Student: The target is a CENP-V/GFA domain-containing protein from Gammaproteobacteria: MTIACTCPCGHTTIAFSGEPVLRVHCHCRICQKVYDADYADFVMLSARQIARPQASDIRYAKHRPPPAVRRGTCPNCEHPVVAWMPLAPFLGLAFVPTANLPAGVKLPEPALHSFYHRRVKHVQDDVPKVAGYWASQWAVVRRFFTAWWLRGSRRG

The starting binder is a nanobody: QVQLQESGGGLVQAGGSLRLSCAASGTISSRNPMGWYRQAPGKQREWVAGIRSIGRANYADFVKGRFTISRDNAKNTVFLQMNSLKPEDTAVYYCNRMEGGYEEERNPWGKGTQVTVSS

Co-folded model of the target and the binder:
């Protein structure tokens, strides 16, 4: 199963196979700038799920480590389309804006609000809220791999 | 949630100008990039222009140089100045948030405003 995610202007399409592993609401300042919103709403995947996009379809910017996140935007409308976070050789995570998912795809529930200490304003919902840089990174990574391993164990 | 009301459309001769307005009731929503879209009969809705909360604008190639998007964040309003209009610009014009996913599956569309350019 392949899902095609398109930026609002239609120029850039990112395709991935399988299902997203996790959905996150990130309140960090970089996400606020890139998404131009109070917080970013994205799904996380293994980088291996993403079909390699053509380099001319995406404009990348470097952001500070650690972990370094390589954020890609559409060169036409500047909307985020994909971001990459390498963890190790041959092991990486990818982020795709939820807004870019096709219209017929139902949005899964977010697993957490990360970097909540940077929030523009409080969000009233039942979704766990994690403050602090290291606590947020750990919560996101732990939840991602827990979900990923549970999928793997179900096949065995 | 967010409600969008487009206005300012009408009938104009080729070469003329129109200014569209979009009022958004988004005081409880985060700031978002806003866009103008258009849909001609029998065609898919297409993106025309976008503007970020800090005022930086982007345009589709078919309108670059003729259209200008702007916003007034204090009034939560977005504008589209359309100059040098051509008959192929005839469409219903919509505004919407370009970033979504905070609420249900996607942001609802307004009724739009009809722009008709006669030759």
């Amino acid at each position: 199963m392949t899902i095609a995610c398109t930026c609002p202007c239609g120029h850039t399409t990112i395709a991935f196979s399988g299902e997203p592993v996790l959905r996150v609401h990130c309140h960090c300042r970089i996400c606020q700038k890139v998404y131009d919103a109070d917080y970013a709403d994205f799904v996380m995947l293994s980088a291996r799920q993403i079909a390699r996009p053509q380099a001319s379809d995406i404009r990348y910017a470097k952001h500070r480590p650690p972990p370094a996140v390589r954020r890609g935007t559409c060169p036409n409308c500047e909307h985020p389309v994909v971001a990459w976070m390498p963890l190790a050789p041959f092991l990486g995570l990818a982020f795709v804006p939820t807004a870019n998912l096709p219209a017929g795809v139902k949005l899964p529930e977010p697993a957490l609000h990360s970097f909540y200490h940077r929030r523009v304003k409080h969000v009233q919902d039942d979704v766990p809220k994690v403050a602090g840089y290291w606590a947020s990174q750990w919560a996101v990574v732990r939840r991602f791999f827990t979900a990923w391993w549970l999928r793997g164990s179900r096949r065995g | 949630q967010v409600q969008l009301q487009e206005s300012g459309g009408g009938l104009v001769q080729a070469g003329g100008s129109l200014r569209l307005s979009c009022a958004a009731s988004g005081t409880i929503s985060s700031r978002n990039p806003m866009g103008w879209y258009r849909q001609a009969p029998g065609k898919q809705r297409e993106w025309v222009a976008g503007i970020r909360s800090i005022g930086r604008a982007n345009y589709a190639d078919f309108v670059k140089g003729r259209f200008t998007i702007s916003r007034d964040n204090a009034k939560n309003t977005v504008f589209l100045q359309m100059n040098s209009l051509k008959p192929e610009d005839t469409a219903v014009y919509y505004c919407n948030r370009m970033e979504g996913g905070y609420e249900e599956e996607r942001n609802p569309w307004g009724k739009g405003t009809q722009v008709t350019v006669s030759s």

Where do they meet?

Tutor: Numbering runs sequentially along each chain, with no antibody scheme. The binder's CDR1 touches target Asp36 and Ala37. In CDR2, Arg52 hydrogen-bonds to the backbone of target Lys33 and Val34, Ser53 hydrogen-bonds to target Asp36, and Arg56 pairs with target Glu78. Framework Trp47 covers target Pro8, Cys9 and Cys77, with CDR3's Met98 also against that proline. All structures and outcomes here are computed rather than measured.

Student: Does Glu99Asp give the target a stronger partner?

Tutor: No, an equivalent one is predicted, so the starting nanobody remains the working design. Glu99 in CDR3 rests against target Tyr35 and His79, which the shorter aspartate only grazes. Binder Arg52 gains a salt bridge to target Glu78, while binder Arg31 leaves target Ala37, so gains and losses may cancel.

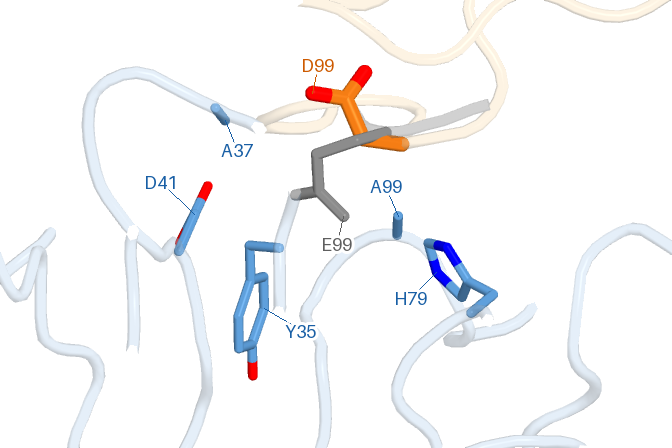
Glu99Asp, with the old side chain gray, the new one orange, and target Tyr35, Ala37, Asp41, His79 and Ala99 blue. The close-ups each come from a single predicted structure, whose polar contacts are dashed; a bond that most other predictions lack is treated as absent in the text.

Student: Would you keep the Tyr59Ile mutant or drop it?

Tutor: Either way; predicted binding doesn't shift, and tyrosine stays. Both side chains at this CDR2 position merely brush target Asn76, so the aromatic ring seems to offer the interface little.

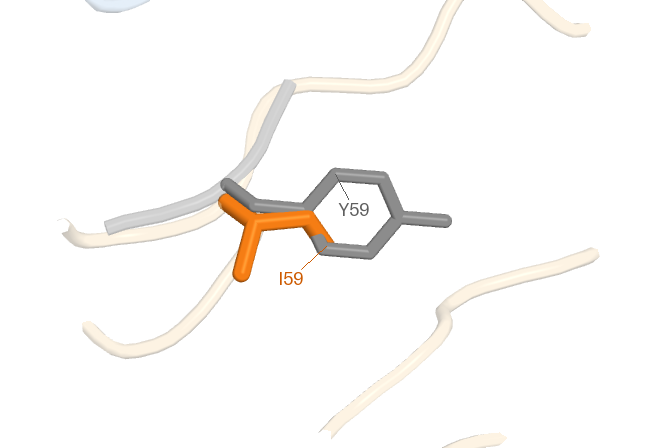
Tyr59Ile, with no target residue near enough to draw.

Student: Is Ile28Phe predicted to improve on the working design?

Tutor: No, it is roughly equal and isn't kept. Neither residue at this CDR1 position holds a contact with the target. The pose shifts and binder Tyr102 reaches target Val105 and Leu107, without a net benefit.

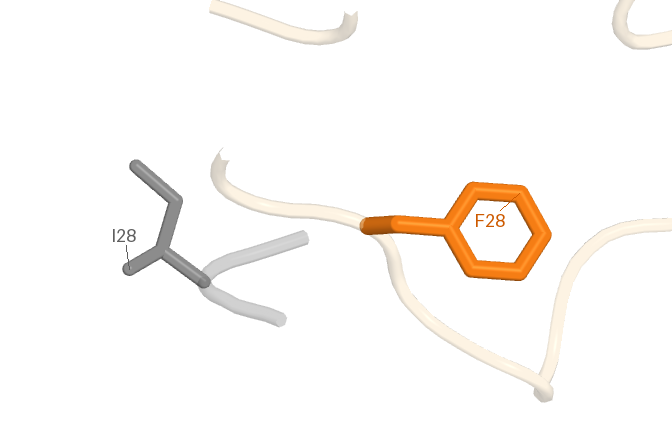
Ile28Phe, with the old binder laid onto the new pose and no target residue close enough to show.

Student: Does Arg56Leu sacrifice binding strength?

Tutor: Yes, predicted strength falls, so arginine stays. Arg56 in CDR2 lies against target Glu78 and forms a salt bridge with it, whereas the shorter, uncharged leucine finds no lasting contact. The binder shifts and gains contacts elsewhere, but its Trp47 loses target Pro8. This acidic spot appears to suit a long, positive side chain.

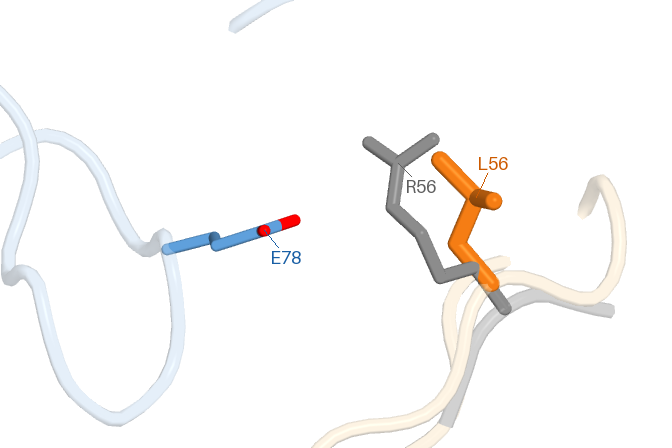
Arg56Leu, shown with target Glu78.

Student: Does Gly100Leu make the nanobody a stronger partner?

Tutor: No, a weaker one in the prediction, and it is dropped. Gly100 in CDR3 skims target Asp41 and Ala99, and leucine skims only the alanine. Such faint contacts don't explain the loss, though the loop may need glycine's small size or backbone freedom.

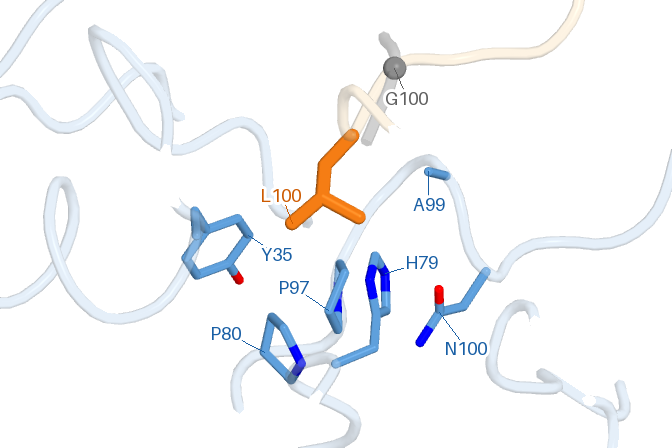
Gly100Leu among target Tyr35, His79, Pro80, Pro97, Ala99 and Asn100.

Student: Would you keep Ile54Glu or drop it?

Tutor: Keep it; computed binding improves, making this the working design. Ile54 in CDR2 has no stable target contact, and glutamate lands near target Asp36, where like charges should repel. However, the pose shifts: binder Arg31 gains a salt bridge to target Asp38, and binder Met98 meets target Cys77. The benefit may be indirect, although both contacts also appear with Arg56Leu, so they guarantee nothing.

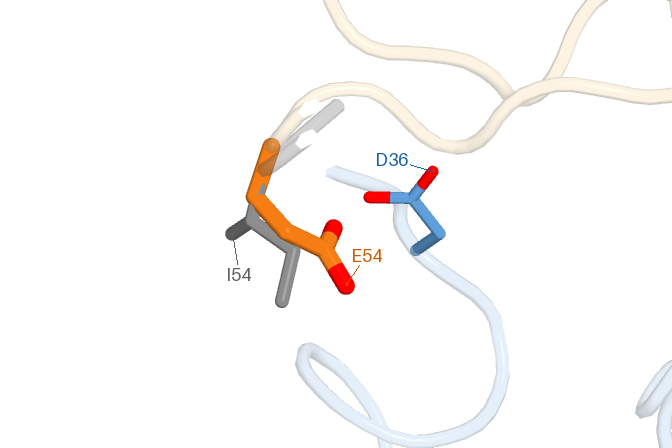
Ile54Glu, shown with target Asp36.

Student: Is Gly100Pro an improvement on this working design?

Tutor: No, it is a predicted step backward, so glycine stays. Binder Gly100 now makes a backbone-to-backbone hydrogen bond with target Ala99, and proline loses steady contact altogether. Proline has no amide hydrogen and restricts the backbone, either of which could disrupt that pairing.

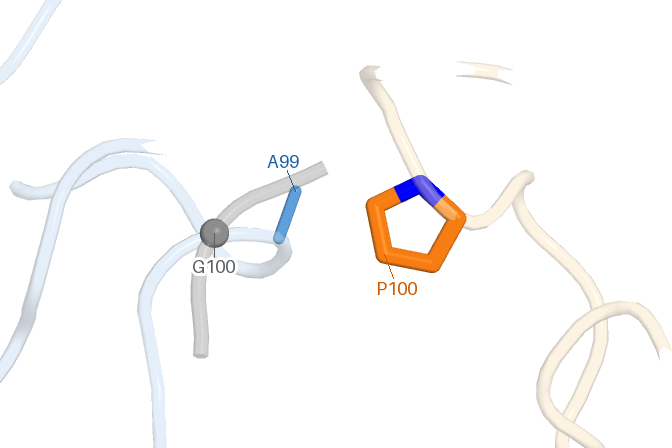
Gly100Pro beside target Ala99, with the old binder overlaid on the new pose.

Student: Do Asn32Ile, Arg52Val, Met98Tyr and Tyr102Leu together sacrifice strength?

Tutor: Yes, the predicted loss is large, and the mutant is dropped. Beforehand, binder Arg52 bonds to the backbone of target Lys33 and leans on target Asp36, while binder Met98 sits against target Pro8 and Cys77. Asn32 in CDR1 hardly touches the target, and Tyr102 in CDR3 has no stable contact. Afterward, the binder cannot be placed with confidence. Replacing its Arg52 and Met98 is a plausible cause, but no swap is isolated.

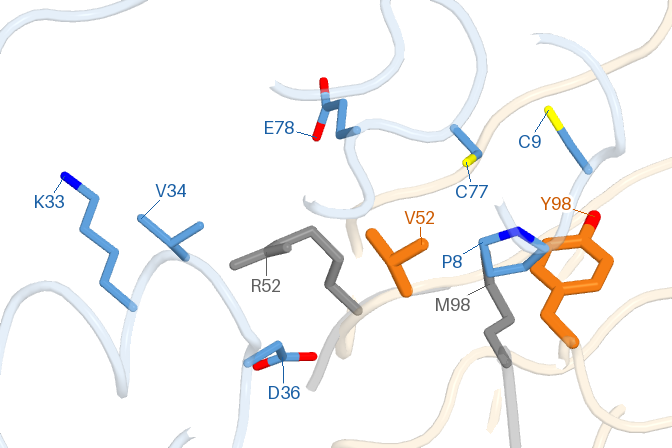
Met98Tyr and Arg52Val with target Pro8, Cys9, Lys33, Val34, Asp36, Cys77 and Glu78.

Student: Do Ser53Ile, Asn58Tyr, Gly100Tyr and Glu103Val give the target a stronger partner?

Tutor: No, a far weaker one is expected, and none is kept. In CDR2, Ile53 retains the backbone hydrogen bond to target Asp36 but lacks serine's hydroxyl for the second, while Tyr58 adds a bond to target Glu78. In CDR3, Tyr100 trades the backbone bond with target Ala99 for packing against target Tyr35, Asp36 and His79, and Val103 newly bonds through its backbone to target Arg23.

The pose shifts too, taking binder Arg31 from its salt bridge with target Asp38 to near the positive target Lys121. The new contacts apparently fail to repay the lost ones, though no single swap can be blamed.

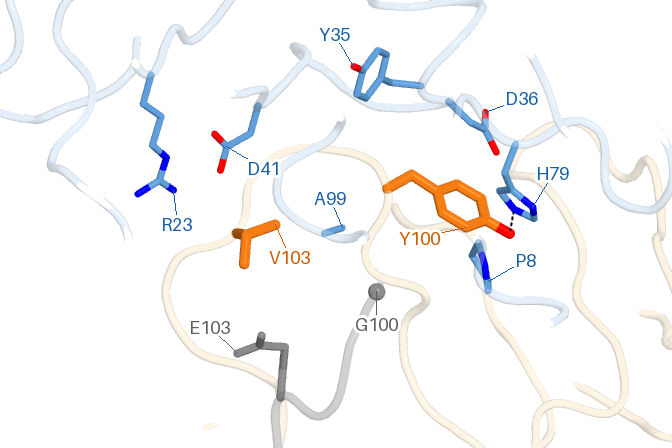
Gly100Tyr and Glu103Val, with the old binder overlaid on the new pose, among target residues including Arg23, Tyr35, Asp36, His79 and Ala99.

Student: With Ile54Glu in place, would you keep or drop Glu99Asp?

Tutor: Either way; modelled binding is about the same, and glutamate stays. Here it rests on target Ala99, while aspartate only grazes that residue and target His79. Binder Arg31 and Tyr102 pick up target Val120 and Asp41, respectively. Side-chain length at this position again seems to matter little.

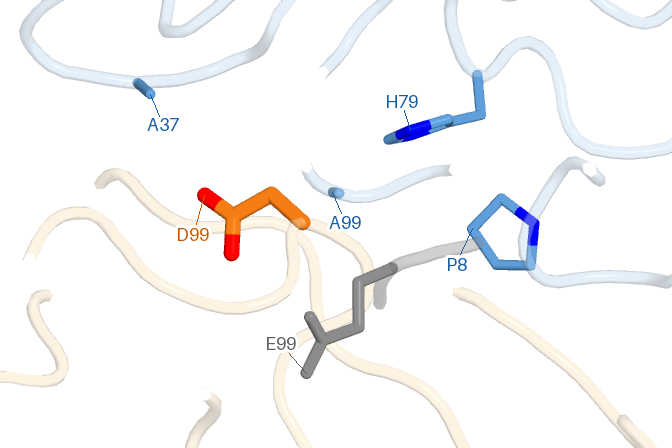
Glu99Asp with target Pro8, Ala37, His79 and Ala99.

Student: Is Asn58Lys predicted to be an improvement?

Tutor: No, roughly equal, so it isn't carried forward. Both residues at this CDR2 position lie against target Cys77 and Glu78. Lysine adds a salt bridge to that glutamate, but it also nears the positive target Arg59, and binder Arg56 loses its packing on target Glu78. Those costs may offset the new attraction.

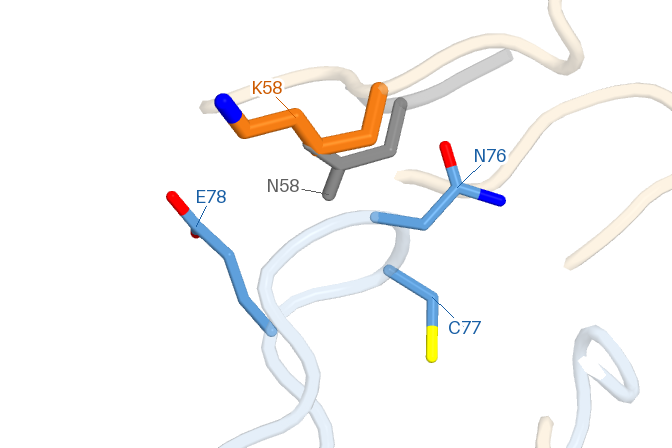
Asn58Lys with target Asn76, Cys77 and Glu78.

Student: Do Ile28Asp, Asn58Val, Tyr102Ile and Glu104Asn together sacrifice strength?

Tutor: No, predicted strength improves, and all four enter the working design. Binder Val58 keeps asparagine's contacts with target Cys77 and Glu78 using a compact, nonpolar side chain. In CDR3, Ile102 brushes target Cys7 and Pro8, where tyrosine has no steady partner. Binder positions 28 and 104 hold no contact before or after. These small differences don't explain the gain, so credit stays with the group.

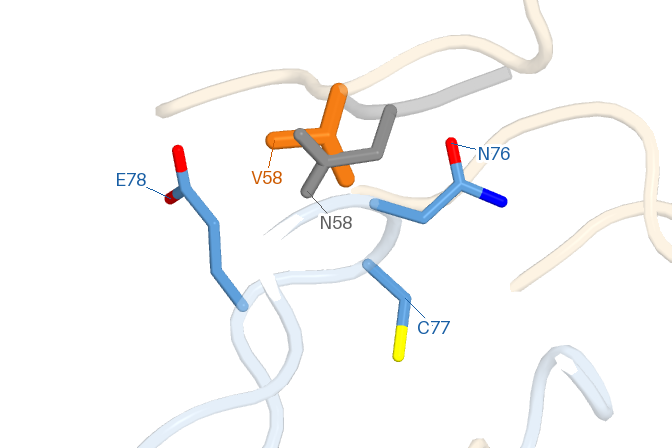
Asn58Val with target Asn76, Cys77 and Glu78.

Student: Does Gly101Ser give the target a stronger partner?

Tutor: Yes, a stronger one is predicted, and it becomes the working design. Gly101 in CDR3 only skims the target. Serine settles against target Thr6 and Asn100 and bonds to the backbone of target Ala99 through both its own backbone and its hydroxyl. Binder Glu99 also gains a backbone hydrogen bond to target His79. A small polar side chain seems well suited to fastening the loop onto exposed target backbone.

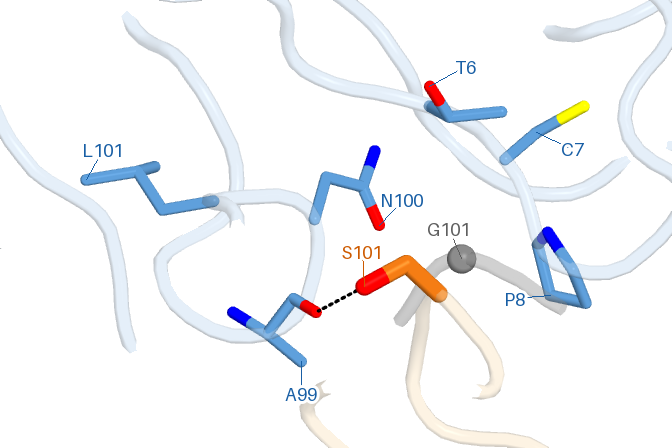
Gly101Ser with target Thr6, Cys7, Pro8, Ala99, Asn100 and Leu101.

Student: Would you keep Gly100Phe or drop it?

Tutor: Drop it; predicted binding suffers. Binder Gly100 lightly touches target Thr6 through Pro8, His79, Ala99 and Asn100, whereas phenylalanine presses on just the alanine. Some contacts form elsewhere, but binder Trp47 loses target Pro8 and binder Glu99 loses its bond to target His79. As with leucine and proline, the loop seems to accommodate glycine better.

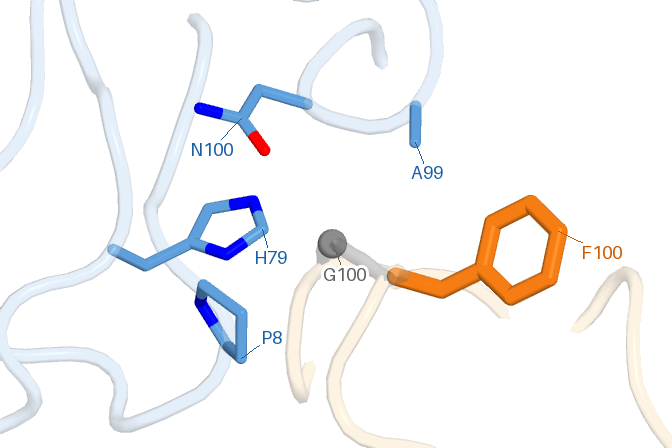
Gly100Phe with target Pro8, His79, Ala99 and Asn100.

Student: Does Pro33Gln sacrifice binding strength?

Tutor: Yes, computed strength drops, so proline stays. Pro33 in CDR1 rests against target Asp36. Glutamine bonds to that aspartate through its backbone and reaches the backbone of target Cys77. Yet binder Trp47 loses target Pro8, and binder Glu99 and Ser101 lose their backbone bonds to target His79 and Ala99. Proline's rigidity may help keep the wider interface aligned.

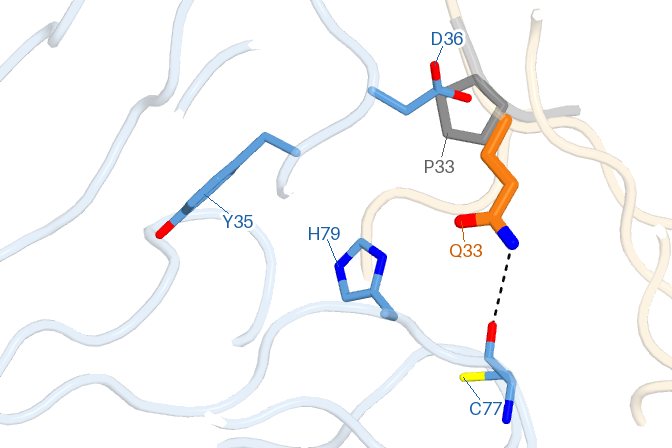
Pro33Gln with target Tyr35, Asp36, Cys77 and His79.

Student: Which design is best overall?

Tutor: The one carrying Ile28Asp, Ile54Glu, Asn58Val, Gly101Ser, Tyr102Ile and Glu104Asn. It is predicted to bind far better than the start, with a confidently modelled interface: QVQLQESGGGLVQAGGSLRLSCAASGTDSSRNPMGWYRQAPGKQREWVAGIRSEGRAVYADFVKGRFTISRDNAKNTVFLQMNSLKPEDTAVYYCNRMEGSIENERNPWGKGTQVTVSS

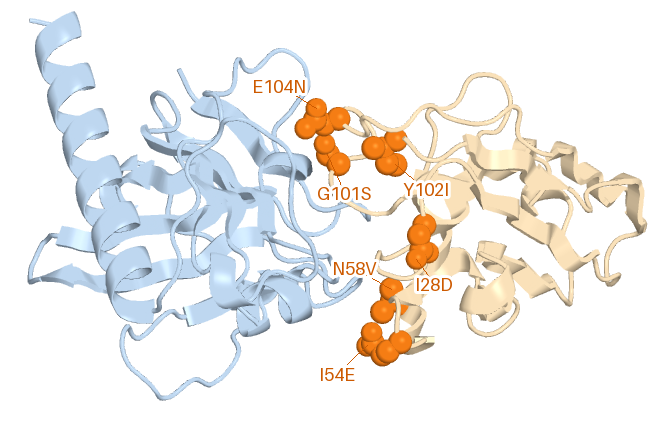
The final complex, with the target pale blue, the binder pale orange and side chains that differ from the start as orange spheres.

Student: So what does this target want from a binder?

Tutor: The predictions favor polar partners for its acidic residues: binder Arg31 for target Asp38, binder Ser53 for target Asp36, and binder Arg56 for target Glu78. Binder Pro33 and Arg52 also lean on target Asp36. The target's patch of Pro8, Cys9 and Cys77 takes nonpolar cover from binder Trp47, Met98 and Val58. Binder Glu54 is favored despite its acidic neighbor, possibly through the pose it encourages.

In CDR3, they favor Gly100 followed by a small hydrogen-bonding residue, Ser101, against the backbone of target Ala99. In the final model, binder Asn104 also bonds to the backbone of target Ala99 and Leu101, though its own contribution is untested.

They argue against bulk or rigidity at binder position 100, and against giving up the binder's Arg56 charge or Pro33 ring. Here, an added hydrogen bond or salt bridge tends not to pay when it displaces established contacts.